Interviewer: Which surface of the target does this nanobody cover?

Designer: A hydrophobic patch of beta strands on a bacterial MoaD/ThiS family protein, along with a neighboring charged loop and the start of the C-terminal tail.

Interviewer: The target sequence is: MMARVEVQLPSVFTPIVAGRLAFALEAESLRAAWQALRRERPEVGLHLFDENGELRRHVLCFHNDRNSRWLQGGDAPLRDGDTLLFMQAVSGG

The starting nanobody is: DVQLQASGGGSVQAGGSLRLSCVASQNLPDDVAWGWYRQVPGSQRERVALIVLGNTIYAGSVEGRFTISRDNAKNSIYLQMNNLKPEDSAVYYCRADSPREYWGQGTQVTVSS

How should I read the results?

Designer: Structures and outcomes alike are computed, and none has been checked by experiment. Each variant is compared with the parent sequence, the best design so far. Numbering is sequential along each chain.

Interviewer: In the binder's CDR2, Val52 rests on the target's Phe62 and Met87. What does V52M do?

Designer: It is predicted to be damaging. No reliable pose emerges, perhaps because the longer side chain lacks room.

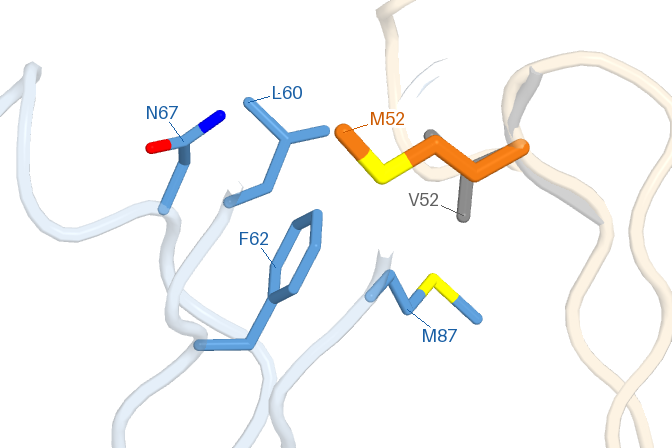
V52M near target Phe62 and Met87, with the old side chain gray, the new one orange and target residues blue. In every panel, a dashed line is a polar contact in that particular model; the text goes by what most predictions agree on, which may be fewer bonds.

Interviewer: And I57W, where isoleucine lies against target Leu85 and Met87?

Designer: Predicted affinity is higher, so this becomes the parent sequence. Tryptophan keeps those partners, probably covering them more fully, and binder Arg47 gains a hydrogen bond to target Gln8.

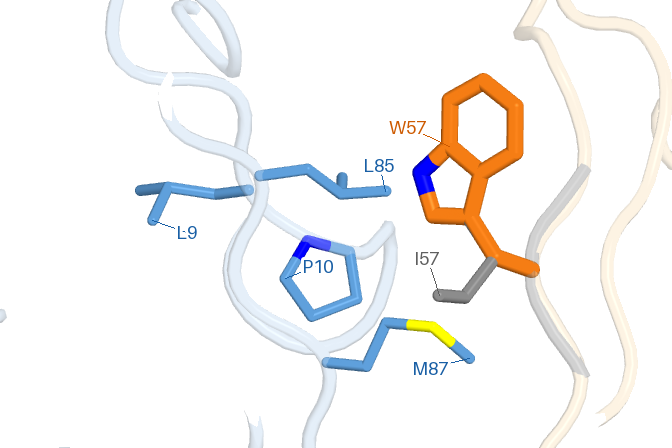
I57W beside target Leu85 and Met87.

Interviewer: In CDR3, Arg95 leans on target Asp65 and hydrogen-bonds to its backbone. What about R95P?

Designer: That is a far poorer predicted binder. Proline makes no lasting target contact. It cannot donate the hydrogen bond and may also distort the base of CDR3.

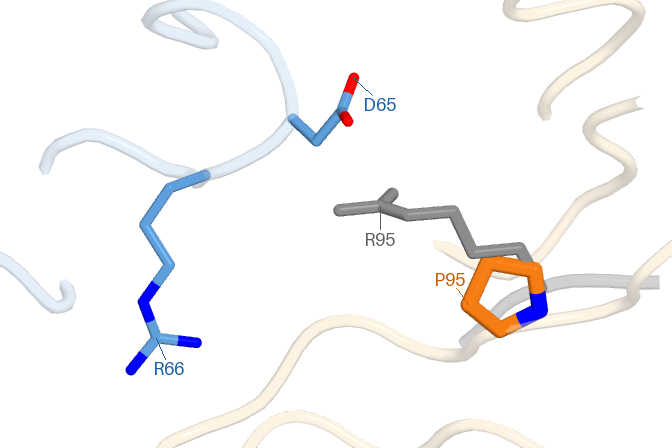
R95P near target Asp65 and Arg66.

Interviewer: Take D31Q with N55V. CDR1's Asp31 forms a salt bridge with target Arg69, and Asn55 meets target Ala89.

Designer: The pair is predicted to be tolerated, without displacing the parent sequence. Gln31 loses contact, while Val55 reaches target Met87, Ala89 and Val90. Either the bridge matters little or the packing compensates.

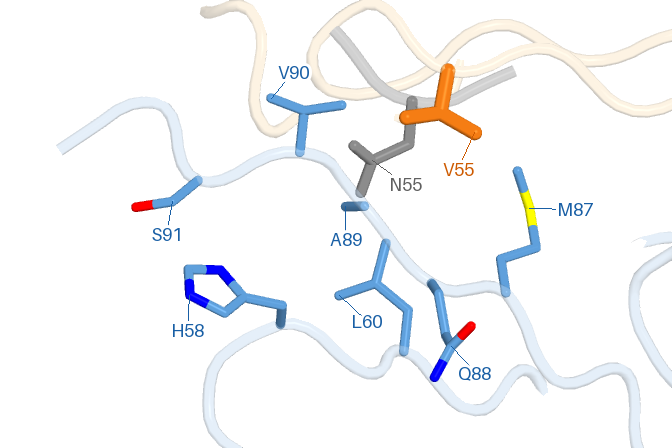
N55V near target Met87, Ala89 and Val90.

Interviewer: What of L50F with L53A? Leu50 grazes target Leu85 and Met87, and Leu53 grazes target Leu60.

Designer: Predicted affinity is lower. Phe50 packs against Phe62, Leu85 and Met87, and Ala53 meets Ala89 and bonds to Val90's backbone. But binder Trp57 loses Met87, and binder Arg47 loses its Gln8 bond and Asp65 salt bridge while gaining other contacts. That rearrangement may be the cost.

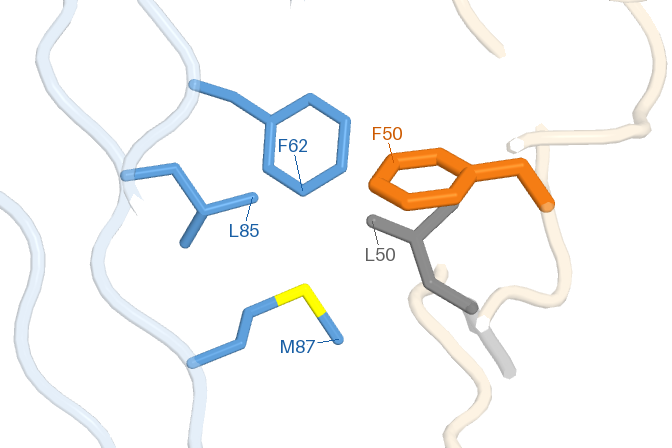
L50F beside target Phe62, Leu85 and Met87.

Interviewer: Suppose L53A joins D31S, A33L and D97N. Besides the contacts at 31 and 53, Ala33 touches target Phe62, and Asp97 pairs with target Arg66 and hydrogen-bonds to Asn67 and Trp70.

Designer: The set is predicted to be severely damaging, with no dependable pose. Removing both acids or crowding Phe62 could be responsible.

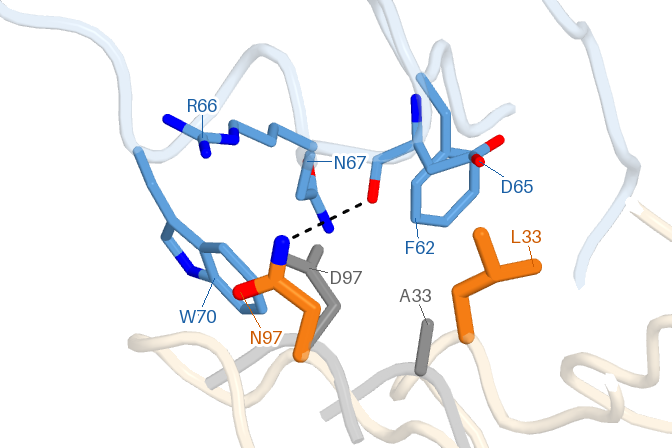
D97N and A33L near target Phe62, Arg66, Asn67 and Trp70.

Interviewer: How about L53M, G54W, T56Q and W57F? Trp57 covers target Leu85 and Met87, while the others skim Leu60, Val90 and Met87, respectively.

Designer: This is a poorer predicted binder. Met53 reaches Ala89, while Trp54 and Gln56 remain peripheral. Phe57 contacts Gln8 and Leu85 but leaves Met87, a possible cause that isn't isolated here.

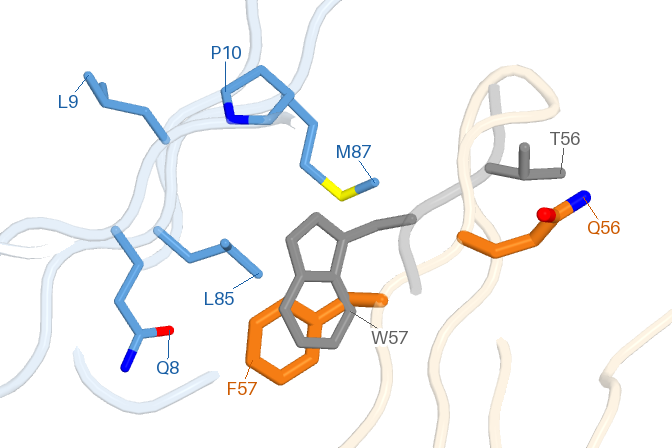
W57F and T56Q near target Gln8, Leu85 and Met87.

Interviewer: Consider N55H, R95Y, D97E and P99D. Asn55 touches target Ala89, Arg95 and Asp97 hold the charged loop, and Pro99 bonds through its backbone to target Arg66 and rests on Trp70.

Designer: Predicted affinity is much lower, and the pose is uncertain. Changing so much of CDR3 may spoil its fit to the loop.

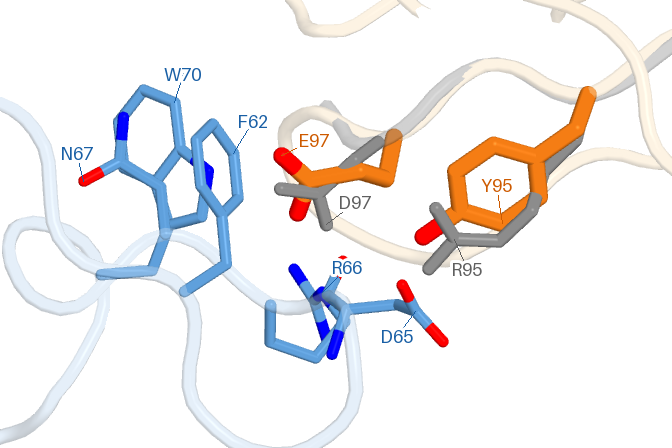
D97E and R95Y near target Asp65, Arg66 and Trp70.

Interviewer: What about A33P, L53F, S98D and P99K? Ala33 meets target Phe62, Leu53 brushes Leu60, Ser98 and Pro99 make backbone bonds to Arg66, and Pro99 touches Trp70.

Designer: Predicted affinity is essentially unchanged, so the parent sequence stays. Pro33 keeps Phe62, and Phe53 reaches Ala89 and Val90. Asp98 and Lys99 lie by Trp70 without the Arg66 bonds, so gains and losses may cancel.

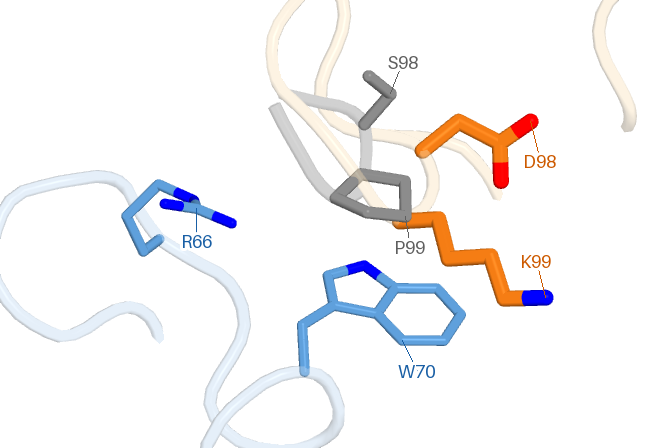
P99K and S98D beside target Arg66 and Trp70.

Interviewer: And D31Y, L50F, N55F and P99L? In order, the old residues contact target Arg69, the Leu85 and Met87 patch lightly, Ala89, and Arg66 with Trp70.

Designer: They are predicted to be tolerated, with no gain to carry forward. Tyr31 lies on Arg69 and Trp70, Phe50 adds Phe62, and Phe55 and Leu99 keep the old partners. These positions seem accommodating, and L50F need not be harmful.

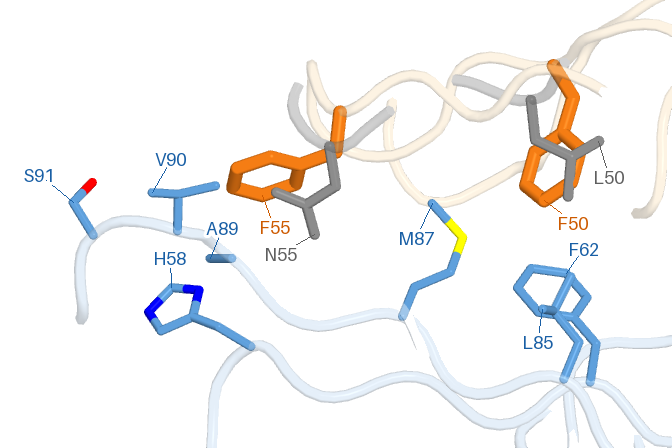
N55F and L50F near target Phe62, Met87 and Ala89.

Interviewer: What does D97P do alone, given Asp97's bonds to target Arg66, Asn67 and Trp70?

Designer: It is predicted to be highly damaging and yields no convincing pose. Proline removes the carboxylate and constrains the backbone, and either could undo that network.

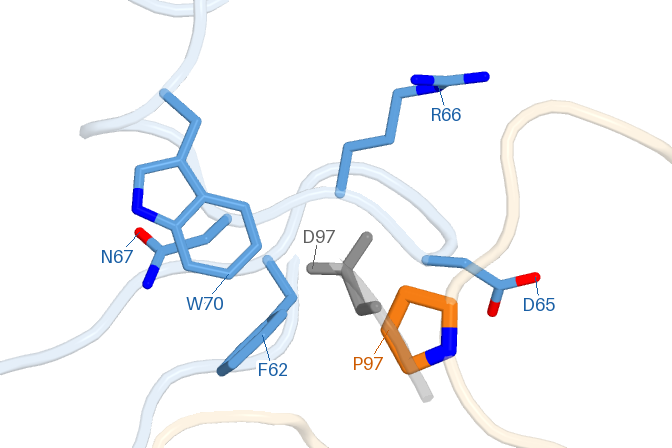
D97P near target Arg66, Asn67 and Trp70.

Interviewer: How does N55L fare with T56I? Asn55 touches target Ala89, and Thr56 hardly reaches target Met87.

Designer: Predicted affinity is lower. Leu55 spreads over Leu60, Met87, Gln88 and Ala89, while Ile56 stays marginal. The contacts don't explain the decline.

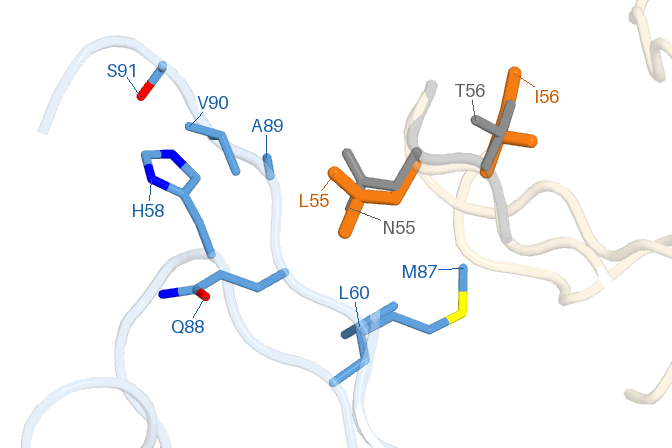
N55L and T56I near target Leu60, Met87 and Ala89.

Interviewer: And V52W with W57I? Val52 now sits on target Leu60 and Met87, and Trp57 on Leu85 and Met87.

Designer: That makes a far poorer predicted binder, without a trustworthy pose. It reverses the earlier gain at 57 and, like V52M, probably overfills position 52.

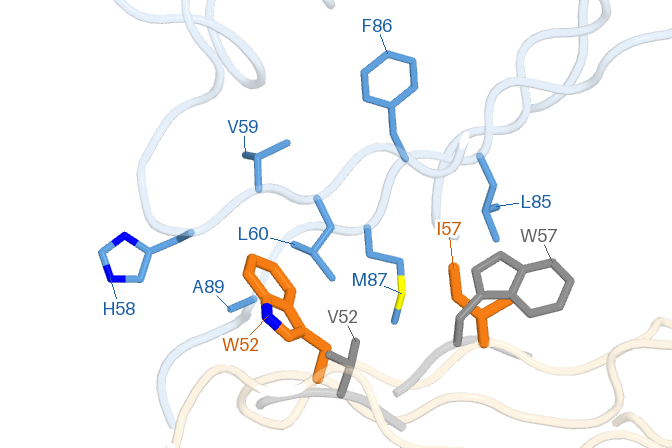
V52W and W57I near target Leu60, Leu85 and Met87.

Interviewer: Now A33P, L53F, G54E and E101D. Ala33 contacts target Phe62, Leu53 and Gly54 skim Leu60 and Val90, and Glu101 has no regular partner.

Designer: The combination is predicted to be advantageous and becomes the parent sequence. Pro33 adds Leu60, Phe53 lies along Ala89, Val90 and Ser91, and Glu54 hydrogen-bonds to Ser91 and Gly92's backbone. Asp101 stays unengaged, and binder Asp31 loses its salt bridge. A better hold on the tail is a plausible reason, though no mutation is isolated.

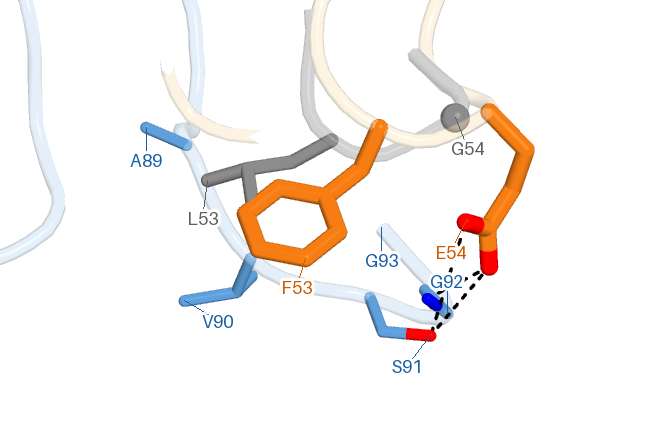
L53F and G54E along the target tail from Ala89 to Gly93.

Interviewer: What about T56W with S98Y, where the old residues just brush target Met87 and Trp70?

Designer: Predicted affinity is far lower. Tyr98 packs against Trp70, but Trp56 remains marginal. Binder Leu50 loses Phe62, Glu54 its packing on Ser91, and Arg47 its bond to target Asn64, suggesting that the bulk shifts the binder.

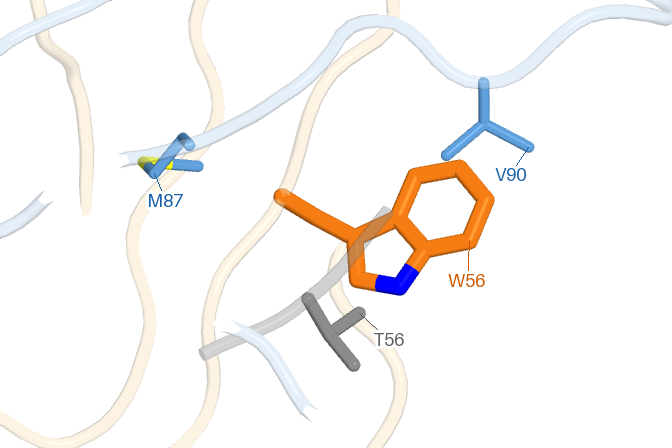
T56W near target Met87 and Val90.

Interviewer: And F53L with S98H? Phe53 lines the target's tail, and Ser98 grazes Trp70.

Designer: The pair is predicted to be strongly damaging. Leu53 retains only Ala89, His98 scarcely meets Trp70, and binder Glu54 lets go of Ser91. A looser tail may contribute, though His98 could too.

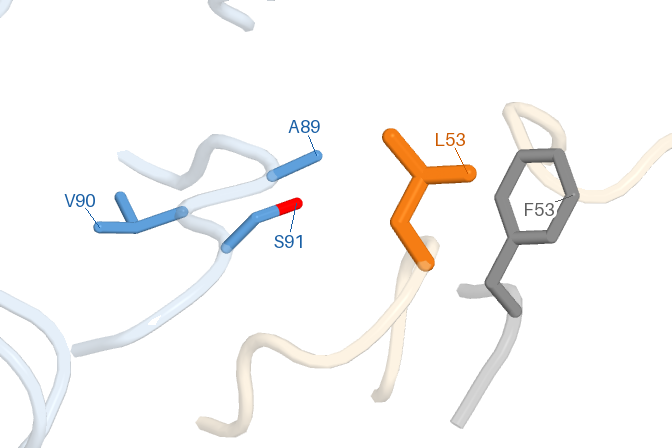
F53L beside target Ala89, Val90 and Ser91.

Interviewer: What happens with F53Q alone, at that same contact with Ala89, Val90 and Ser91?

Designer: It is a poorer predicted binder. Glutamine touches the same residues, yet binder Glu54 again loses Ser91. The ring probably helps position the tail for its neighbor.

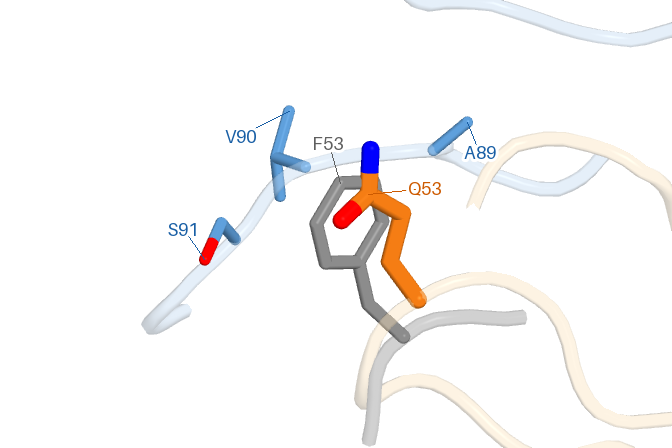
F53Q beside target Ala89, Val90 and Ser91.

Interviewer: How about R95K with S98D? Arg95 lies on target Asp65 and bonds to its backbone, while Ser98 is at the edge of Trp70.

Designer: Predicted affinity is higher, and both are carried forward. Lys95 preserves the backbone bond, Asp98 makes backbone bonds to Arg66 and Trp70, and binder Pro99 regains its bond to Arg66. CDR3 seems better seated, though neither mutation can take sole credit.

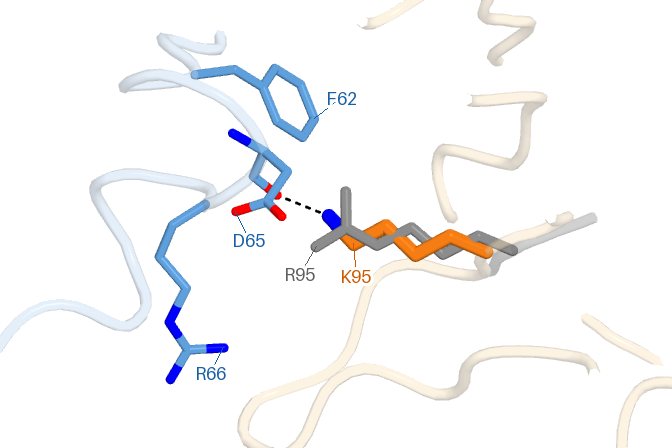
R95K near target Phe62, Asp65 and Arg66.

Interviewer: Which design is best overall?

Designer: That one, a far better predicted binder than the start, with a confidently modelled interface. It carries A33P, L53F, G54E, I57W, R95K, S98D and E101D.

Its sequence is: DVQLQASGGGSVQAGGSLRLSCVASQNLPDDVPWGWYRQVPGSQRERVALIVFENTWYAGSVEGRFTISRDNAKNSIYLQMNNLKPEDSAVYYCKADDPRDYWGQGTQVTVSS

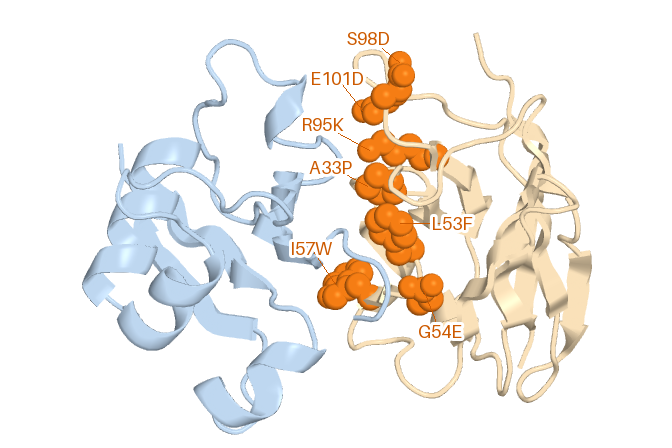
The final complex, with the target pale blue, the binder pale orange and side chains changed from the start as orange spheres.

Interviewer: So what does this target want?

Designer: On its strands, around Leu60, Phe62, Leu85 and Met87, the predictions favor hydrophobic cover from the binder: tryptophan at 57 and compact residues at 33 and 52. Along the tail, they favor phenylalanine at 53 beside a hydrogen-bonding glutamate at 54. For the stretch from Asp65 to Trp70, they favor a long, basic hydrogen-bond donor at 95, aspartate at 97, and a CDR3 backbone able to bond with Arg66. They disfavor proline at 95 or 97, extra bulk at 52 and, less certainly, large rings at 56 and 98.